# Side-chain choices for a minibinder against a Francisella acetyltransferase

The target is an acetyltransferase from Francisella, or possibly one domain of it.

Target sequence: MDMNFNKSLYYCDISLQIMTQNDFDRLYSVAKDPEIWTQHNDKSRSELDGFRKYFDGGLNNPQNCYLIFYKKDLVGSTRYYEYDSNAKSIKIGYTFYAKKYWGTDLNGKVKKLMVDYAFKFVDDVFFDVWDKNFRSQKAVAKLGAKFYCHNIAQQKFIFRLTNKDWQSSNSLIK

Starting minibinder, 67 residues: MLRKGMTFLQVQAYYLKENVPEKYKEAEKKYGAENDGNVVIQVIANLTDEEFEKFIVEVEKFYKMVS

Folding the sequences together gives this model.
Amino acid sequence: MDMNFNKSLYYCDISLQIMTQNDFDRLYSVAKDPEIWTQHNDKSRSELDGFRKYFDGGLNNPQNCYLIFYKKDLVGSTRYYEYDSNAKSIKIGYTFYAKKYWGTDLNGKVKKLMVDYAFKFVDDVFFDVWDKNFRSQKAVAKLGAKFYCHNIAQQKFIFRLTNKDWQSSNSLIK
Amino acid sequence: MLRKGMTFLQVQAYYLKENVPEKYKEAEKKYGAENDGNVVIQVIANLTDEEFEKFIVEVEKFYKMVS
């Protein structure tokens, strides 16, 4: 059974809603803070043209893109991508949050929601993280994802989370 | 020893072996010494906030020395 990418997801005070073309201005009002992007390999995303490319990438993505709402506030965005129904794998990434939520349990809860849903349909979730994005590296490691490989040409550490690994680490995030 | 041409993963391993050797050895027991990627990432996940902030600053300096 194939994964449904038109489904809104809910957990605690968190809502993941499908991004549409009308959401550009309100999402950019969050994304235009350049401090959000200091540990990303594309820092242009705080600027209008760079964010347009990020946003359009989400609109054109076959797996869609989520707006992240926390207690009714739009706080960032995240997406599934590179779904492979034959390999039973998917990636999670393109995630950002308003800076005030950094160091809180928000990312852990958002990732738990997305990983729980994905594992109904796939065996593997992958995370591609810029090799200088240390905060994201620590975050995916705390989810229980394991190092898969270093793509040196693209400067990415690739992490793999299996259903078994998720079960082993699932009690760390509530 | 830092050497020209080390990958960023190798630089991270070098730093962690020198600065948090007990955590590094614990991770080696869990993942095996040959599994550098998982050893490094496990150590990073278990760093205190102070250790992590120092790691960020120093590893970038080390990488510039070998790039």
């Amino acid at each position: 059974m194939d994964m449904n990418f038109n489904k809104s997801l809910y957990y605690c005070d968190i809502s993941l809603q499908i991004m549409t073309q009308n959401d550009f201005d309100r999402l950019y009002s969050v994304a235009k803070d350049p401090e959000i992007w200091t540990q990303h390999n594309d820092k242009s995303r705080s600027e209008l043209d760079g964010f347009r490319k990020y946003f359009d990438g989400g609109l054109n993505n076959p797996q869609n893109c989520y707006l992240i709402f926390y207690k009714k506030d739009l706080v960032g965005s995240t997406r599934y991508y590179e779904y492979d129904s034959n390999a039973k794998s998917i990636k999670i990434g393109y995630t950002f949050y308003a800076k005030k939520y950094w160091g809180t349990d928000l990312n852990g809860k958002v990732k738990k929601l997305m990983v729980d849903y994905a594992f109904k349909f796939v065996d593997d979730v992958f995370f591609d993280v810029w090799d200088k994005n240390f905060r994201s590296q620590k975050a995916v490691a705390k989810l229980g994802a394991k190092f898969y490989c270093h793509n040196i040409a693209q400067q990415k550490f690739i992490f793999r989370l299996t259903n078994k690994d998720w079960q082993s680490s699932n009690s760390l995030i509530k | 020893m830092l050497r020209k041409g080390m990958t960023f993963l190798q630089v991270q391993a070098y730093y962690l072996k020198e600065n948090v050797p007990e955590k590094y050895k614990e991770a080696e027991k869990k993942y095996g010494a040959e599994n550098d990627g998982n050893v490094v990432i496990q150590v990073i996940a278990n760093l205190t906030d102070e250790e992590f902030e120092k790691f960020i600053v120093e590893v970038e300096k080390f990488y510039k020395m070998v790039s």

The site spans a target helix bearing Phe134, Arg135, Gln137, Lys138 and Ala141, the preceding loop with Asp131 and Lys132, and strands presenting Lys146, Phe147, His150, Phe157 and Phe159. The binder meets this mix of aromatic and charged groups with helices 1, 3 and 4.

Nothing here is measured: all structures and outcomes are computed predictions. Each mutant is made from, and compared with, the best design so far, called the baseline.

## 1. F52L

Mutant F52L has diminished predicted binding to the target. On binder helix 4, Phe52 rests against the target's Phe134, Arg135 and Lys138, whereas leucine only grazes them. The binder's Gln12 trades target Phe157 for Phe134, its Leu9 loses Phe157, and its Val59 loses Phe134. Leucine is hydrophobic too, but probably cannot replace the ring's broad face. Phe52 stays.

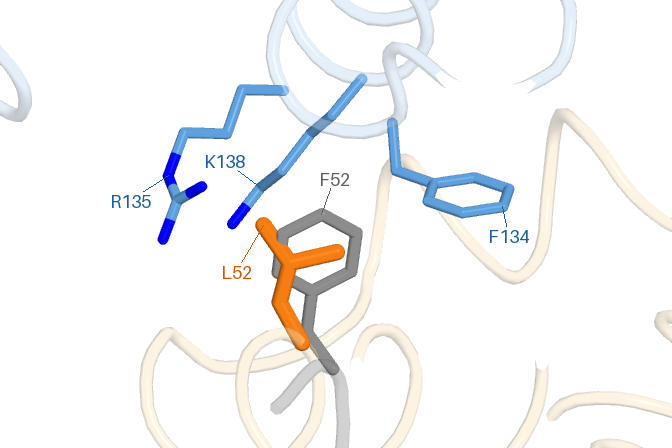
F52L beside target Phe134, Arg135 and Lys138, with the old side chain gray, the new one orange and target residues blue. Throughout, dashed lines are the polar contacts of just the one model drawn; the text goes by what most predictions agree on, which may be fewer bonds.

## 2. N38Q

After N38Q, the binder shows a predicted gain in affinity over the baseline. On binder helix 3, Asn38 touches target Lys146 and Phe147 and hydrogen-bonds to the Phe147 backbone. Glutamine keeps that bond and the Lys146 contact, though not the packing against Phe147. Elsewhere, binder Gln12 gains a hydrogen bond to target Gln137. The extra methylene may let the amide reach the strand more comfortably. N38Q joins the baseline.

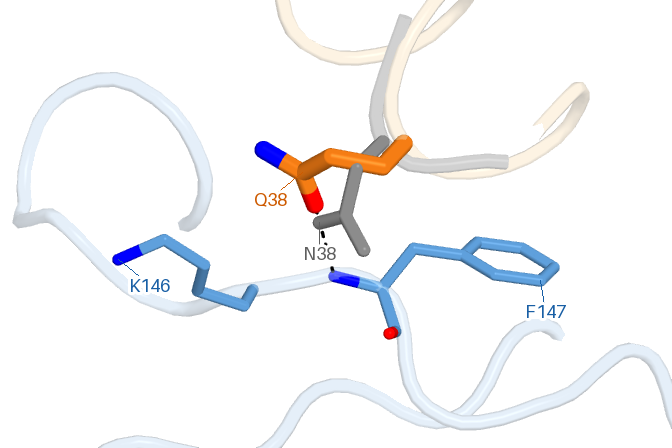
N38Q with target Lys146 and Phe147.

## 3. Q12K

Basically, Q12K pushes predicted binding sharply downward. Gln12, on binder helix 1, hydrogen-bonds to target Gln137 and lies against Phe157. Lysine keeps both interactions, adds contact with target Phe134 and bonds to the Asp131 backbone, so the contacts do not explain the loss. One possibility is the cost of partly burying a charge among aromatic rings. Gln12 is retained.

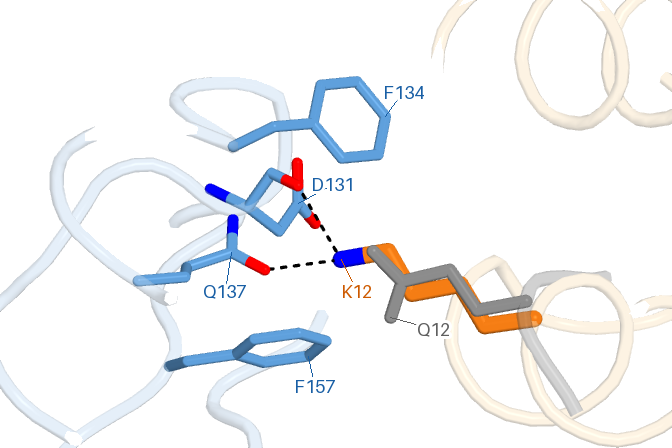
Q12K among target Asp131, Phe134, Gln137 and Phe157.

## 4. Q12Y

Mutant Q12Y is predicted to bind less well. Tyrosine maintains the contact with target Phe157 and reaches Phe134, but exchanges glutamine's hydrogen bond to Gln137 for one to the Asp131 backbone. Binder Ile41 picks up target Phe157, while binder Tyr63 leaves Lys132. A rigid ring may demand adjustments that the slimmer amide avoids. The baseline is unchanged.

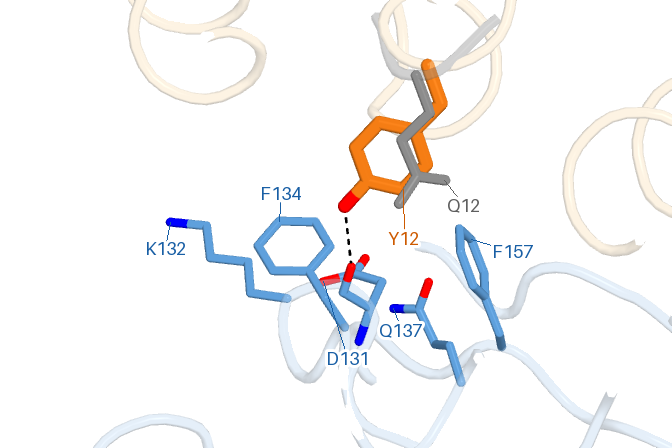
Q12Y with target Asp131, Lys132, Phe134, Gln137 and Phe157.

## 5. Q38L

After Q38L, the binder is expected to lose affinity relative to the baseline. Leucine still meets target Lys146 and adds packing against Phe147, but its hydrocarbon side chain cannot make glutamine's hydrogen bond to the Phe147 backbone. This suggests that a polar partner for the strand is worth more here than added nonpolar contact. Gln38 carries forward.

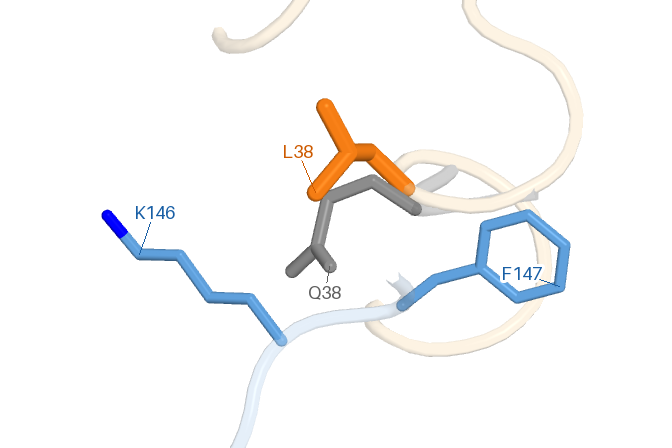
Q38L next to target Lys146 and Phe147.

## 6. I44L

Basically, I44L leaves predicted binding about where it is. Ile44, on binder helix 3, leans on target Lys138, while its isomer leucine only brushes Gln137 and Lys138. Binder Gln12 also loses its hydrogen bond to target Gln137. Neither interaction seems decisive in this setting, a reason not to credit that bond alone for the N38Q result. The baseline keeps Ile44.

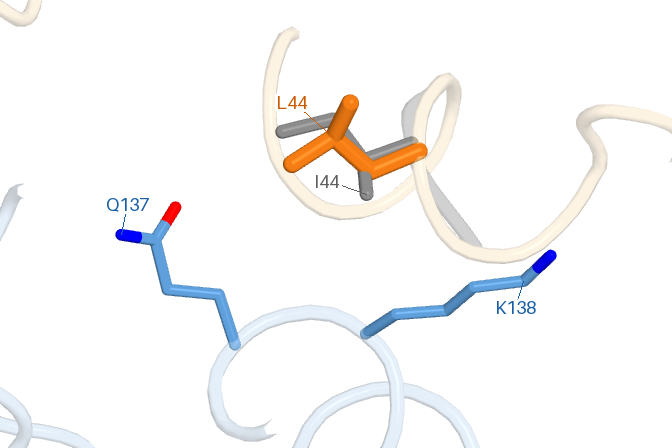
I44L alongside target Gln137 and Lys138.

## 7. G37L

Mutant G37L shows diminished computed binding. Gly37, on binder helix 3, hardly reaches target Phe147, whereas leucine contacts Phe147, His150 and Phe157. Nearby, binder Gln12 and Ile44 gain target Phe134, and the binder's Ala45 backbone bonds to Lys138. However, helix 1 gives up its links from Phe8 to target Asp131, Leu9 to Phe157 and Gln12 to Gln137. The added bulk may shift the binder from a better fit. Gly37 stays.

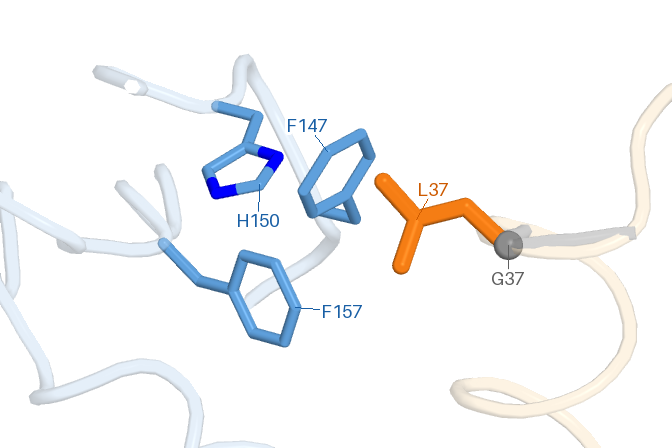
G37L with target Phe147, His150 and Phe157, the old binder laid onto the new pose.

## 8. Q38S

After Q38S, the binder shows a large predicted loss in affinity. Serine makes only faint contact with target Phe147, giving up both the backbone hydrogen bond and the contact with Lys146. The bond from binder Gln12 to target Gln137 also disappears. Serine can form hydrogen bonds, but it is probably too short to span this gap. Gln38 remains.

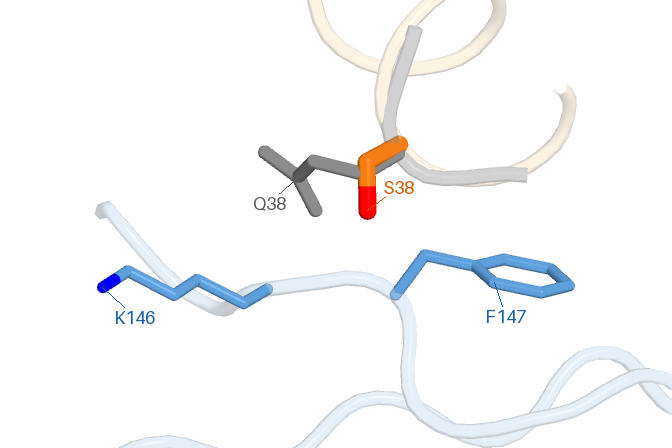
Q38S facing target Lys146 and Phe147.

## 9. F52L

Basically, F52L, now made alongside Gln38, pushes modelled binding downward. Where phenylalanine covers target Phe134, Arg135 and Lys138, leucine merely skims Phe134 and Lys138. Binder Glu60 swaps target Phe134 for a salt bridge with Lys132, binder Ile41 swaps Ala141 for Phe157, and binder Gln12 loses its bond to Gln137. The same outcome in both backgrounds supports a preference for the ring, which is kept.

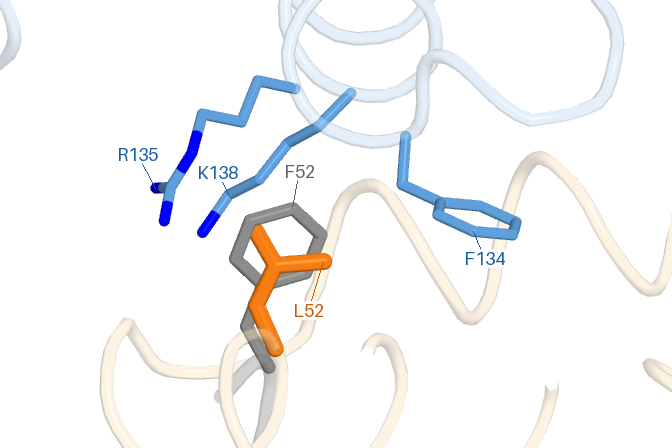
F52L with target Phe134, Arg135 and Lys138.

## 10. L9H

Mutant L9H has greatly diminished predicted binding. Leu9, on binder helix 1, sits against target Phe157. Histidine abandons that contact and scarcely meets His150. A new salt bridge between binder Asp49 and target Lys138 does not compensate. The polar imidazole is likely a poor cover for this hydrophobic patch. Leu9 is retained.

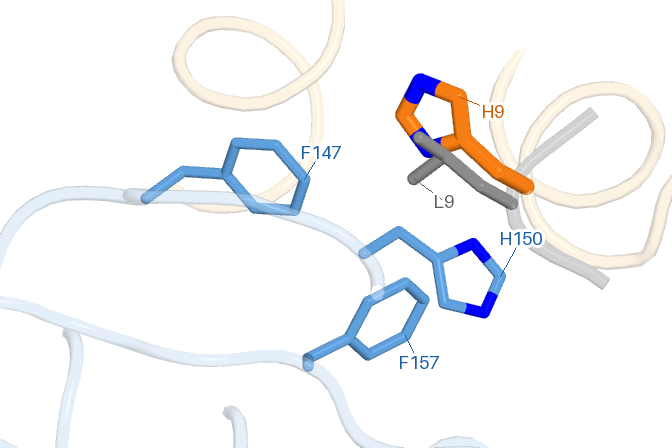
L9H near target Phe147, His150 and Phe157.

## 11. G37K

After G37K, the binder's expected affinity falls far below the baseline. Lysine makes fuller contact with target Phe147 than glycine does, and binder Gln12 gains Phe134. Yet binder Phe8 loses target Asp131 and Lys132, and binder Leu9 loses Phe157. As with leucine, a side chain here seems to unsettle helix 1, and the charge may add a further cost. Gly37 carries forward.

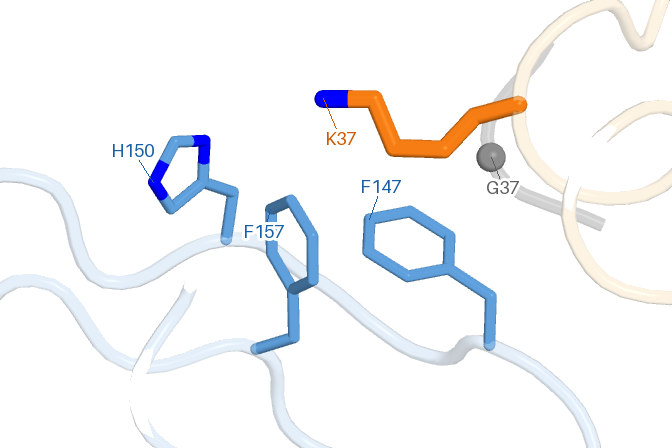
G37K beside target Phe147, His150 and Phe157.

## 12. F8M

Basically, F8M pushes predicted binding sharply upward. Phe8, on binder helix 1, contacts target Asp131, Lys132 and Phe134. Methionine keeps Asp131 and Phe134, and the binder's neighboring loop residue Thr7 now reaches target Ile152. A flexible side chain may settle more easily than a rigid ring, although these modest contact changes do not fully explain so large a gain. F8M joins N38Q in the baseline.

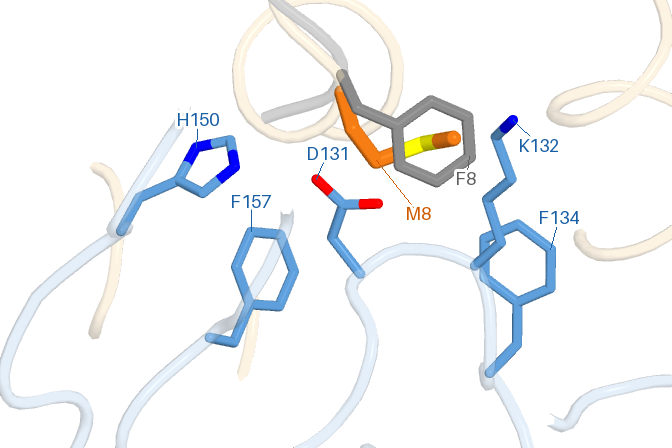
F8M with target Asp131, Lys132, Phe134, His150 and Phe157.

## 13. F52K

Mutant F52K is predicted to bind far more weakly. The ring's packing against target Phe134, Arg135 and Lys138 vanishes, and the new lysine places its positive charge close to Lys138. Lost nonpolar contact and electrostatic repulsion probably compound each other. Phe52 stays.

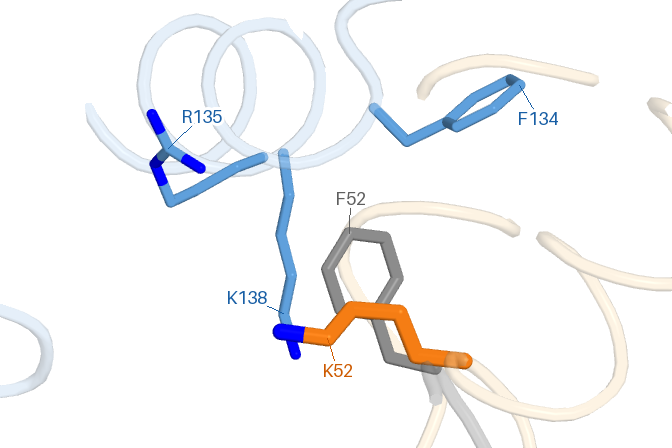
F52K next to target Phe134, Arg135 and Lys138.

## 14. F52Y

After F52Y, the binder shows a computed loss in affinity relative to the baseline. Tyrosine still lies against target Phe134 and Lys138 and adds hydrogen bonds to the backbone of Phe134 and Arg135, but loses the packing against Arg135. Those bonds may not repay the cost of accommodating the hydroxyl and stripping away its water. The baseline keeps phenylalanine.

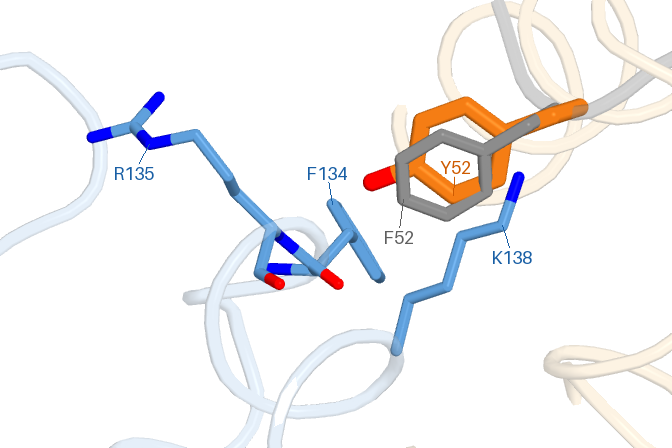
F52Y alongside target Phe134, Arg135 and Lys138.

## 15. Q12W

Basically, Q12W pushes expected binding steeply downward. Tryptophan touches target Phe134, Gln137 and Phe157 but lacks glutamine's hydrogen bond to Gln137. Binder Thr7, Met8 and Ile41 lose target Ile152, Phe134 and Ala141, respectively. The bulky indole appears to make room at the expense of the surrounding interface. Gln12 remains.

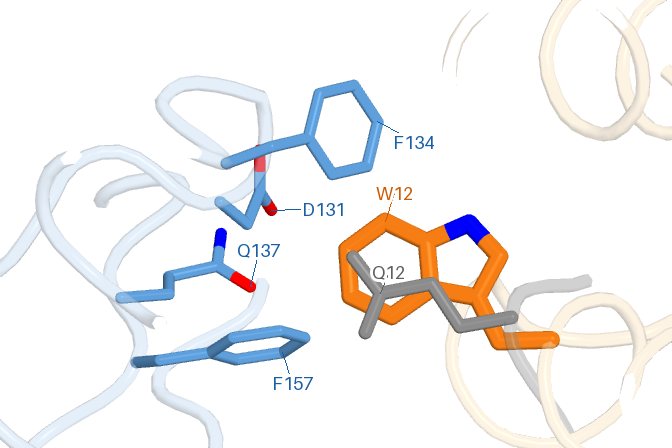
Q12W among target Asp131, Phe134, Gln137 and Phe157.

## What this target wants from a binder

The best design combines F8M and N38Q, with a confidently modelled interface and far better predicted binding than the start.

Final sequence: MLRKGMTMLQVQAYYLKENVPEKYKEAEKKYGAENDGQVVIQVIANLTDEEFEKFIVEVEKFYKMVS

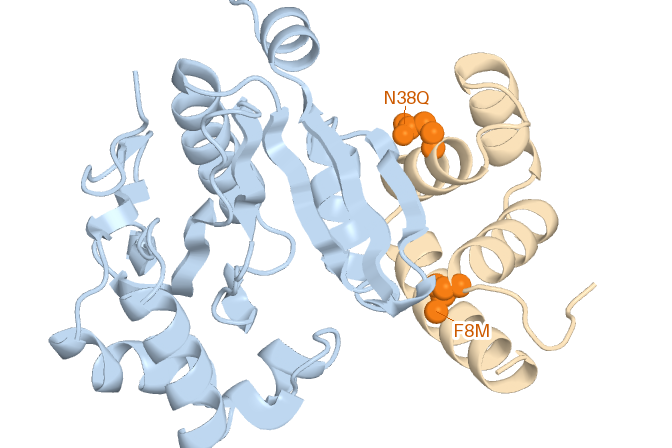
The final complex, with the target pale blue, the binder pale orange and side chains that differ from the start as orange spheres.

The predictions favor hydrophobic cover for the target's aromatic surface. On binder helix 4, Phe52, Phe55, Ile56 and Val59 gather around target Phe134, with phenylalanine preferred at 52 over leucine, tyrosine and lysine. Binder Leu9 covers target Phe147 and Phe157, while binder Ile41 meets Ala141, Phe147 and Phe159. Of these binder positions, only 9 and 52 are varied, so the others' roles rest on contacts alone.

They also favor flexible methionine at binder position 8 and glutamine at 12 and 38, where neutral amides reach target Gln137 and the Phe147 backbone, respectively. Position 44 accepts isoleucine or leucine, while 37 does best of those tried as glycine.

The changes predicted to weaken binding are bulk at 12 or 37, lysine at 12, 37 or 52, histidine at 9, and a short or nonpolar side chain at 38. Extra contacts alone are a poor guide, so judge each side chain by how the whole interface responds.